# Designing a minibinder against an archaeal archease

This site asks a binder to cover hydrophobic side chains while accommodating the charges and exposed backbone around them. Aromatic and aliphatic residues lie among arginines and acidic groups, and burying a polar group without a partner is costly.

The target is protein archease from an unclassified Candidatus Bathyarchaeota, possibly just one domain of it. All structures and binding effects here come from computation, not experiment.

Target sequence: MQTEESTRGRAGYRFLDHTADVYVEARGASLEEAFEYAALATMEVMTDTGKVAPAIERSIEIEAEDRGSLLYKWLEELIAEFDISGVVYSRFHVTGIEEAEGTLRLKAVAAGEELDPERHDQRTGVKAVTYHMMEVEEQGDGYTLRFVLDV

Starting minibinder, 86 residues: SVMEELEKMLKKLEKKLNLELKGTPIKYIDFDGELGVGYLVEFKEKKTGKQVAAVLLPEEKLMELFNDPEEFEEVMEEALEKYKNQ

A model of the two together, with the target as the first chain:
């Protein structure tokens, strides 16, 4: 009981010291939850997600050969959509990350809205996520992700 | 305040670099349930407003840099140099 209560507050993200760009650490009790917080942190760099209404939903499916490539493609999908359509997301639900035949498959629903300069903060754009310093760590019954965003 | 001190240091550095520098606090609740703050520093060309670099510093690191202005300048210049070399 106490152990479970203690680990409840271990999901989320924070920004780490780096000499350039943006360095993120995201954690979750599951790989899915860690991916959710990685996405939220990425959106937070671009805008205050607390002001983004979850008005439009999008289903997302990504395939990759390993966890690092999956994280890269997950975040790149969200960055690219902002570049193309101006949509930012404030809620993420990764319903599963499953391995079959050497392939990882992520399924998720994201919710947000088109960025509106009258209502939303415009911080900085994210050009890309990089493989530089990327980490996917499994520890006990939790996961830690670290990655650098090129801004 | 942290933002007031950051703005002071950025104003000084703007003249040296001939750029506009803007700091933005990003507040969040971290995975320990505590309030965290990161400071996004944007480097922009004065005439065009084009962003030529950016870096996000956690508050703890920034507070260390307030006690070492030379290191602060090195961190900012290194961020700019990495951008130029990409």
């Amino acid at each position: 009981m106490q152990t479970e209560e203690s680990t409840r507050g271990r999901a989320g993200y924070r920004f780490l010291d780096h000499t350039a760009d943006v360095y993120v650490e995201a954690r979750g009790a599951s790989l899915e939850e860690a991916f959710e917080y990685a996405a939220l942190a990425t959106m937070e760099v671009m805008t205050d997600t607390g002001k983004v209404a979850p008005a439009i939903e999008r289903s997302i499916e990504i395939e990759a050969e390993d966890r690092g490539s999956l994280l890269y493609k997950w975040l790149e999908e969200l960055i690219a959509e902002f570049d193309i359509s101006g949509v930012v997301y404030s809620r993420f639900h990764v319903t599963g990350i499953e391995e079959a035949e050497g392939t990882l498959r992520l399924k998720a629903v994201a919710a947000g809205e088109e960025l509106d300069p009258e209502r939303h903060d415009q911080r900085t754009g994210v050009k890309a996520v990089t493989y530089h310093m990327m980490e996917v760590e499994e520890q006990g019954d939790g996961y830690t992700l670290r990655f650098v965003l090129d801004v | 305040s942290v933002m007031e001190e950051l703005e002071k240091m950025l104003k000084k550095l703007e003249k040296k670099l001939n750029l506009e520098l803007k700091g933005t606090p990003i507040k969040y609740i971290d995975f320990d349930g505590e309030l965290g703050v990161g400071y996004l520093v944007e480097f922009k060309e004065k005439k065009t407003g084009k962003q030529v670099a950016a870096v996000l510093l956690p508050e703890e690191k920034l507070m260390e840099l307030f006690n070492d202005p030379e290191e602060f300048e090195e961190v900012m210049e290194e961020a700019l140099e990495k951008y130029k070399n990409q």

Every mutation is in the binder. Each mutant is built on and compared with the baseline, the best design so far, which changes only when a mutant beats it.

## 1. Positions 31 and 58

With p.Phe31Leu and p.Pro58Leu, predicted binding is much weaker. In the baseline, the binder's loop residue Phe31 lies against target Arg10 through Arg14, Glu25 and Arg27, with a backbone hydrogen bond to Arg10. Pro58, in the third strand, rests on target Leu16 and Asp17. The mutant has no reliable docked position. Leucine may be a poor substitute for either the flat aromatic face or the rigid proline.

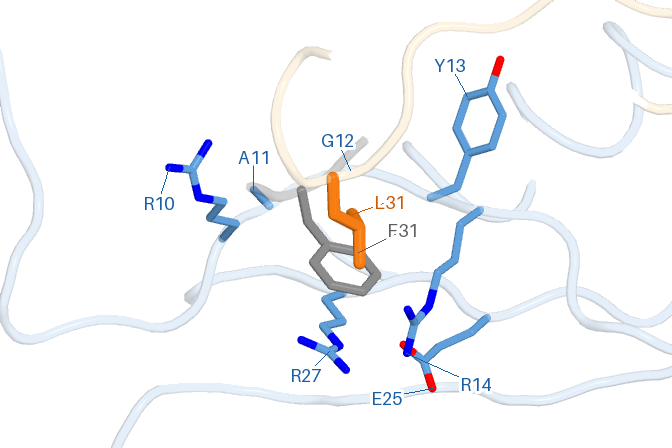
The p.Phe31Leu mutation near target Arg10 to Arg14, Glu25 and Arg27, with the old side chain gray, the new one orange and target residues blue. Only one of the repeated predictions is pictured each time, with dashes for its possible hydrogen bonds; the text follows the consensus of the predictions, so the two can differ.

## 2. Positions 78 and 79

The pair p.Glu78Asp and p.Ala79Gly is predicted to weaken binding. Both shorten side chains in the binder's third helix. Asp78 loses glutamate's steady contact with target Thr19, and Gly79 only grazes Ala20, where alanine sits snugly. Binder Tyr83 gains target Lys127, but Phe31 loses its hydrogen bond to Arg10. Thinner packing could explain the result, as could glycine's tendency to loosen helices.

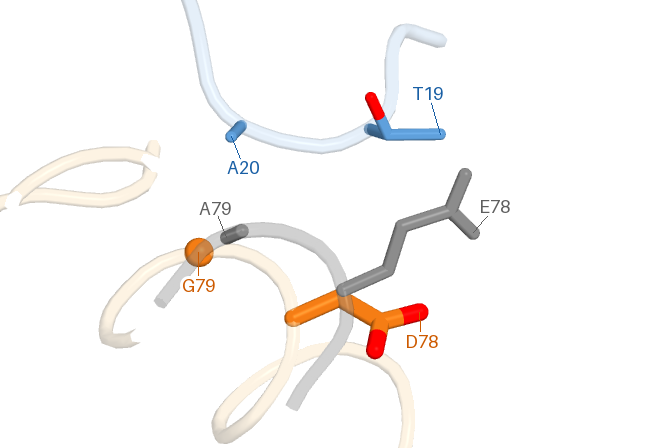
The p.Ala79Gly and p.Glu78Asp mutations beside target Thr19 and Ala20.

## 3. Positions 31 and 57

Computed binding goes down sharply with p.Phe31His and p.Leu57Met, and no dependable complex emerges. Leu57, in the third strand, only brushes target Asp17 and His18, so the extensively packed Phe31 is the likelier source of trouble. Histidine keeps a flat ring, but a smaller and more polar one.

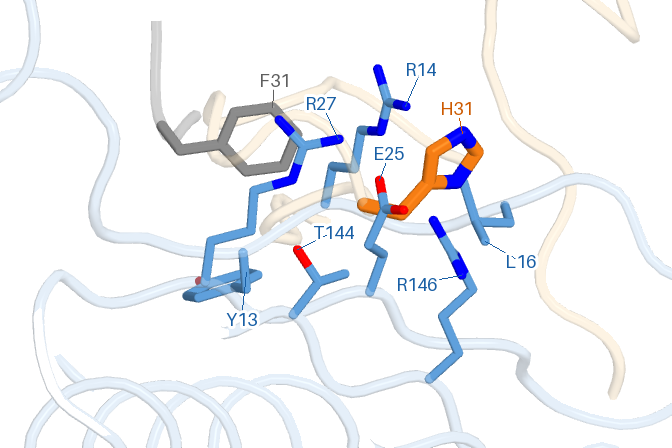
The p.Phe31His mutation overlaid on the baseline pose, near target Tyr13, Arg14, Glu25 and Arg27.

## 4. Positions 28 and 54

Combining p.Tyr28Phe with p.Ala54Leu is predicted to impair binding severely. Tyr28, in the binder's first strand, lies along target Tyr13, Arg14 and Phe15 and hydrogen bonds to the Phe15 backbone. Phenylalanine lacks its hydroxyl, while leucine may crowd the spot where Ala54, in the third strand, meets target Val151. The mutant cannot be placed reliably, so both explanations remain open.

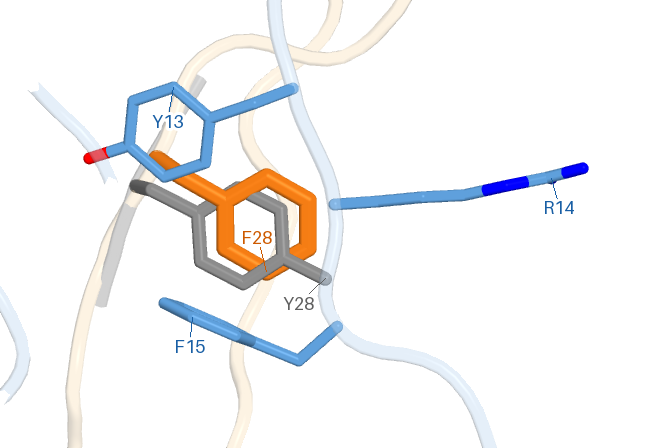
The p.Tyr28Phe mutation beside target Tyr13, Arg14 and Phe15.

## 5. Positions 40 and 78

Predicted binding is far weaker with p.Leu40Tyr and p.Glu78Tyr. In the baseline, Leu40 in the binder's second strand contacts target Arg123 and Thr124, and Glu78 contacts Thr19. The mutant's docking is uncertain, perhaps because one of these loops has no room for a bulky ring.

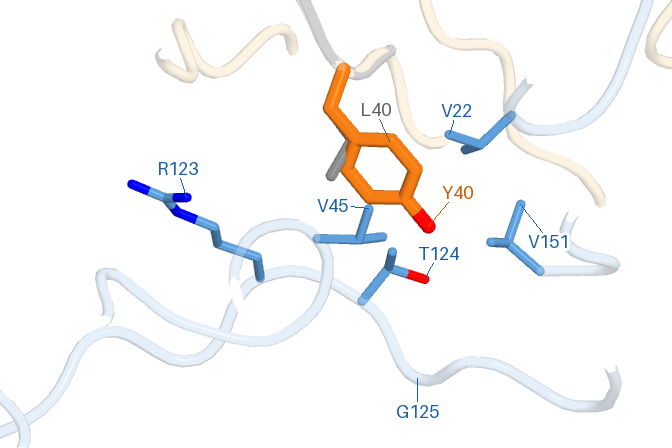
The p.Leu40Tyr mutation overlaid on the baseline pose, near target Val22, Val45, Arg123 and Thr124.

## 6. Positions 42 and 56

With p.Glu42Ile and p.Leu56Asn, computed binding goes down. Ile42, in the second strand, settles against target Thr124, which glutamate only skims. Asn56, in the third strand, keeps leucine's contacts with target Phe15 and Val22, but a polar amide probably suits these greasy neighbors less well. The backbone hydrogen bond with target Arg10 also passes from binder Phe31 to Asp32, and Val55 leaves target Ala20.

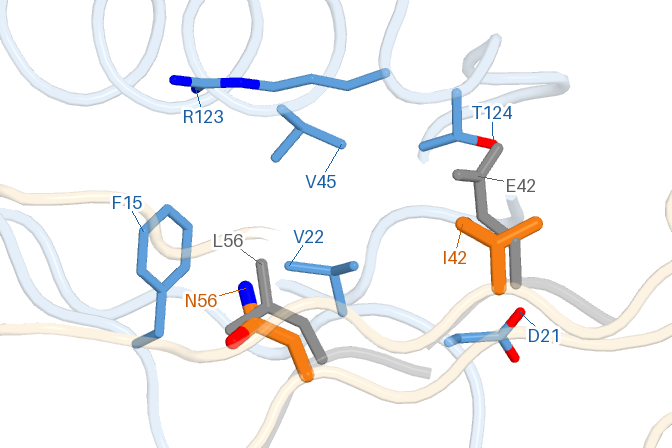
The p.Leu56Asn and p.Glu42Ile mutations among target Phe15, Val22, Arg123 and Thr124.

## 7. Positions 26 and 86

Together, p.Ile26Arg and p.Gln86Arg are predicted to weaken binding greatly, leaving no credible bound arrangement. Ile26, in the binder's first strand, rests against target Arg123, whereas the terminal Gln86 hardly reaches Asp150. Arginine at 26 plausibly trades hydrophobic packing for repulsion between like charges.

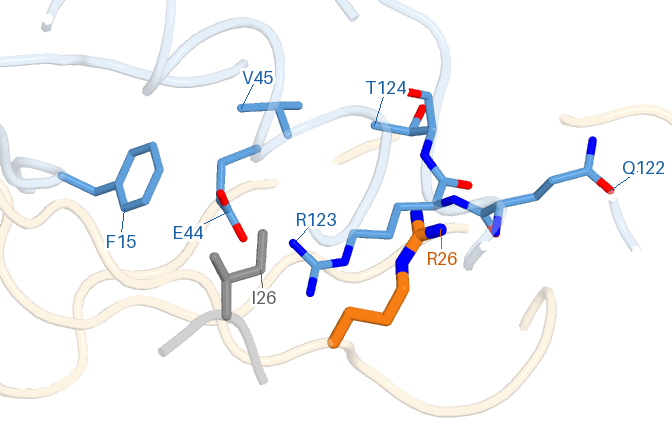
The p.Ile26Arg mutation overlaid on the baseline pose, near target Phe15, Glu44, Val45 and Arg123.

## 8. Positions 30 and 55

The mutations p.Asp30Phe and p.Val55Tyr leave predicted binding essentially unchanged, so neither is kept. Phe30, in the first strand, lies against target Arg14, which aspartate only grazes. In the third strand, Tyr55 exchanges valine's contact with target Ala20 for packing on His18 and Thr19 and a hydrogen bond to Asp17. Extra contacts need not bring a net gain.

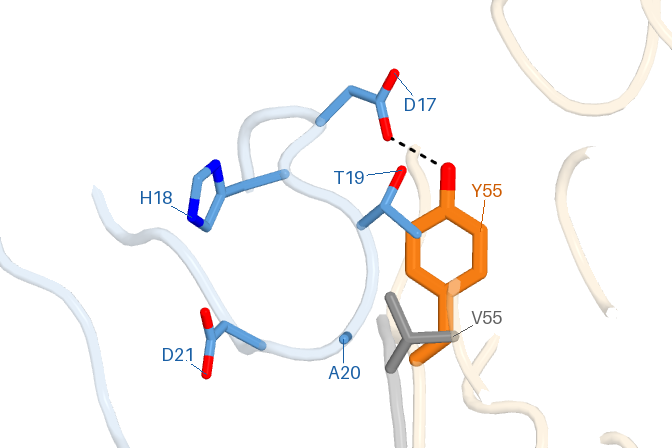
The p.Val55Tyr mutation beside the target loop from Asp17 to Asp21.

## 9. Positions 26 and 58

Predicted binding is weaker with p.Ile26Leu and p.Pro58Asp. Leu26 shifts from target Arg123 to Phe15 and Val45. Asp58 replaces proline's packing on Leu16 and Asp17 with a backbone hydrogen bond to Asp17, and binder Lys61 loses its salt bridge to that residue. Placing one carboxylate beside another may be the cost. New hydrogen bonds from binder Glu42 to target Thr124 and from Gln51 to the Val151 backbone apparently do not compensate.

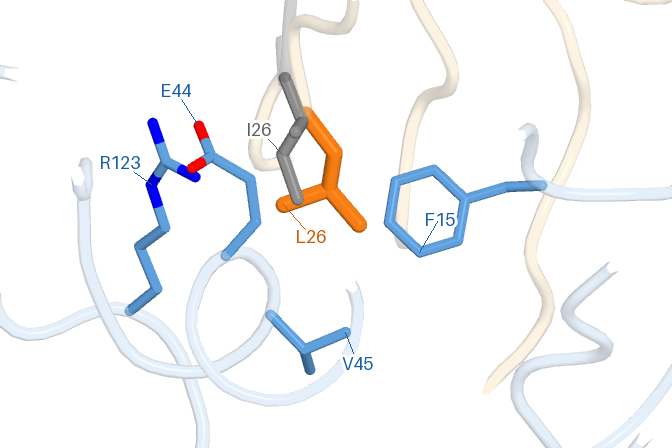
The p.Ile26Leu mutation among target Phe15, Glu44, Val45 and Arg123.

## 10. Positions 26 and 30

Computed binding drops steeply with p.Ile26Glu and p.Asp30Ile, and the docking becomes unreliable. Asp30 has little contact to lose. Glutamate at 26 might seem a good partner for target Arg123, but Phe15, Val45 and the acidic Glu44 are also nearby. Since arginine fares badly too, this position may dislike either charge, though neither is tested alone.

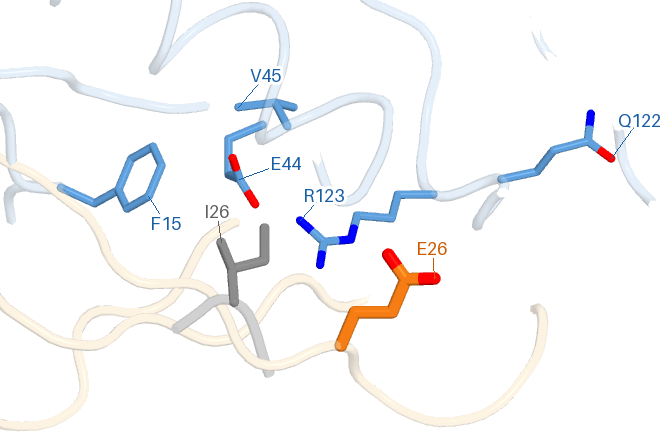
The p.Ile26Glu mutation overlaid on the baseline pose, near target Phe15, Glu44, Val45 and Arg123.

## 11. Positions 56 and 82

The combination of p.Leu56Tyr and p.Lys82Ile is predicted to impair binding. Tyr56 keeps target Phe15 but loses Val22, and residue 82, in the third helix, moves from Ala20 to Thr19. Binder Phe31 loses its Arg10 hydrogen bond, and Leu40 leaves target Arg123. Taken with the asparagine mutant, this suggests that both leucine's shape and its nonpolar character matter at 56.

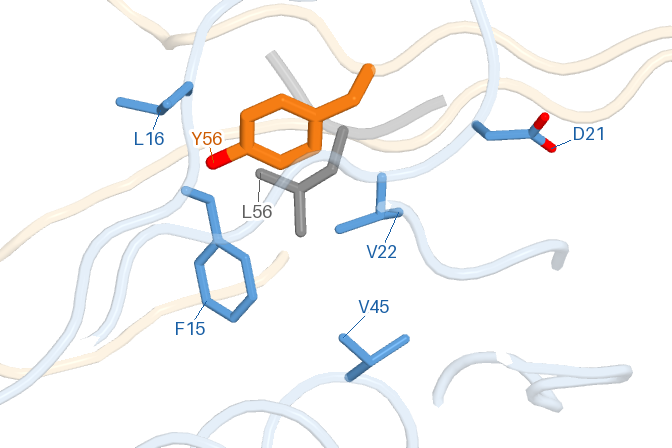
The p.Leu56Tyr mutation near target Phe15, Leu16, Val22 and Val45.

## 12. Positions 28 and 31

With p.Tyr28Ala and p.Phe31Trp, predicted binding is much weaker. No trustworthy complex is available to inspect. Alanine removes most of the side chain lying along target Tyr13 to Phe15, while tryptophan may be too large for phenylalanine's place by Arg14, Glu25 and Arg27. Either could be responsible.

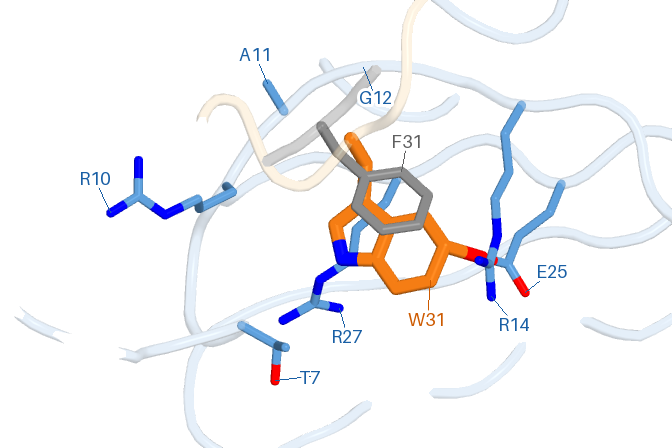
The p.Phe31Trp mutation near target Arg10, Arg14, Glu25 and Arg27.

## 13. Positions 55 and 78

The pair p.Val55Thr and p.Glu78Lys is predicted to strengthen binding, and this mutant becomes the baseline. Thr55 still contacts target Ala20 and Lys78 still contacts Thr19, so the contacts do not explain the gain. That loop includes Asp17 and Asp21, and it may prefer a nearby positive charge, or threonine's hydroxyl on a valine-sized side chain.

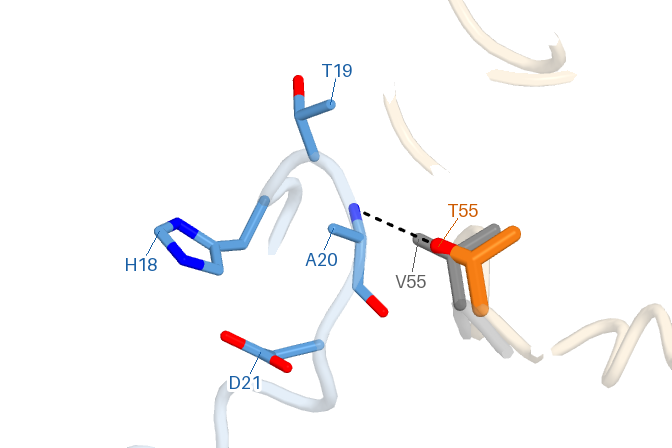
The p.Val55Thr mutation beside target His18, Thr19, Ala20 and Asp21.

## 14. Positions 31 and 78

On the new baseline, p.Phe31Arg and p.Lys78Glu send computed binding far down, with no convincing docked structure. Arginine brings a positive charge to where Phe31 packs among target Arg10, Arg14 and Arg27, making repulsion plausible. Glutamate at 78, beside target Thr19, is compatible with the starting complex, so suspicion falls mainly on position 31.

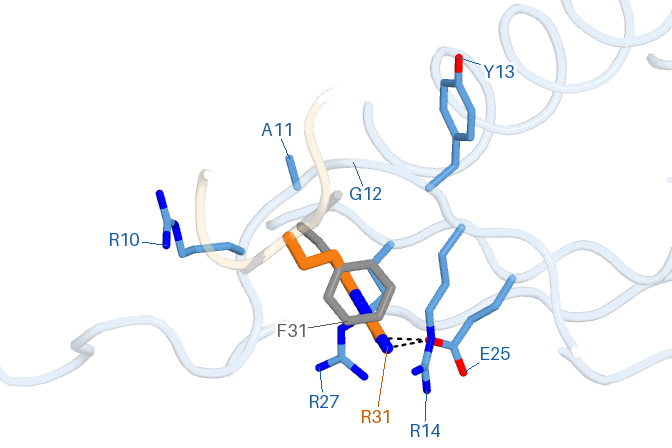
The p.Phe31Arg mutation among target Arg10, Arg14, Glu25 and Arg27.

## 15. Positions 28 and 38

Predicted binding is stronger with p.Tyr28Gln and p.Gly38Ala, and both join the baseline. Gln28 preserves tyrosine's packing along target Tyr13 to Phe15 and the hydrogen bond to the Phe15 backbone, so a ring is not required here. In the second strand, Ala38 adds a methyl against Phe15, where glycine makes no steady contact.

Nearby, binder Ile26 and Lys27 gain contact with target Glu44, and Lys27 forms a backbone hydrogen bond to Tyr13, although Phe31 loses Ala11. The first strand seems to seat more closely, but the credit cannot be split between the mutations.

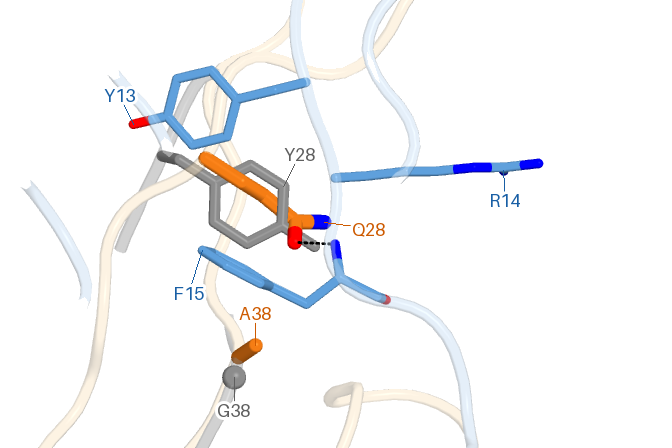
The p.Tyr28Gln and p.Gly38Ala mutations beside target Tyr13, Arg14 and Phe15.

## 16. Positions 27 and 31

Introducing p.Lys27Pro and p.Phe31Arg is predicted to impair binding heavily, and the complex can no longer be modelled with confidence. In the baseline, binder Lys27 forms salt bridges with target Glu44 and Asp48 and hydrogen bonds to Thr49 and Tyr13. Proline removes the charge and probably distorts the strand, while arginine again replaces the well-packed Phe31 ring.

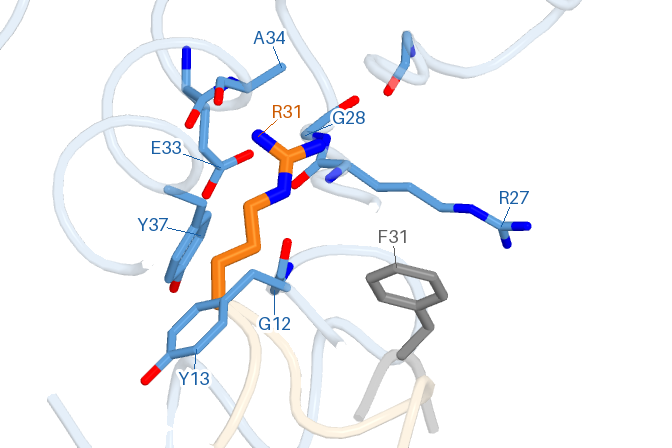
The p.Phe31Arg mutation overlaid on the baseline pose, near target Gly12, Tyr13, Arg27 and Tyr37.

## The best design and what this target wants

Mutant 15 is the best overall, carrying p.Tyr28Gln, p.Gly38Ala, p.Val55Thr and p.Glu78Lys. Its interface is confidently modelled, and its predicted binding is much stronger than the starting design's.

Final sequence: SVMEELEKMLKKLEKKLNLELKGTPIKQIDFDGELGVAYLVEFKEKKTGKQVAATLLPEEKLMELFNDPEEFEEVMEKALEKYKNQ

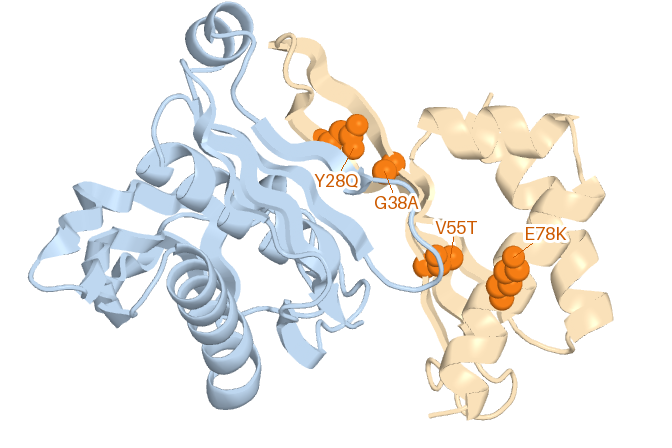
The whole final complex, with the target pale blue, the binder pale orange and side chains that differ from the start shown as orange spheres.

The predictions favor a binder strand running along target Gly12 to Phe15, with Ile29 making backbone hydrogen bonding contact with Tyr13. That stretch of the binder is best served by hydrophobic Ile26, positive Lys27 facing target Glu44 and Asp48, and a hydrogen-bonding side chain such as Gln28, followed by the aromatic Phe31.

Around target Phe15, they favor compact nonpolar groups, with binder Ala38 and Leu56 joining Ile26. Binder Leu40 and Gln51 provide packing and a hydrogen bond at target Thr124. Along the acidic loop from Asp17 to Asp21, they favor close packing from binder Thr55, Pro58 and Ala79, plus salt bridges from Lys61 to Asp17 and from Lys82 to Asp21 and Asp150. Lys78 may help, although it has no steady contact in the final model.

The predictions argue against replacing Phe31, putting a charge at 26 or proline at 27, introducing asparagine or tyrosine at 56, and placing an acid at 58. Because every mutant changes two positions, these preferences remain inferences.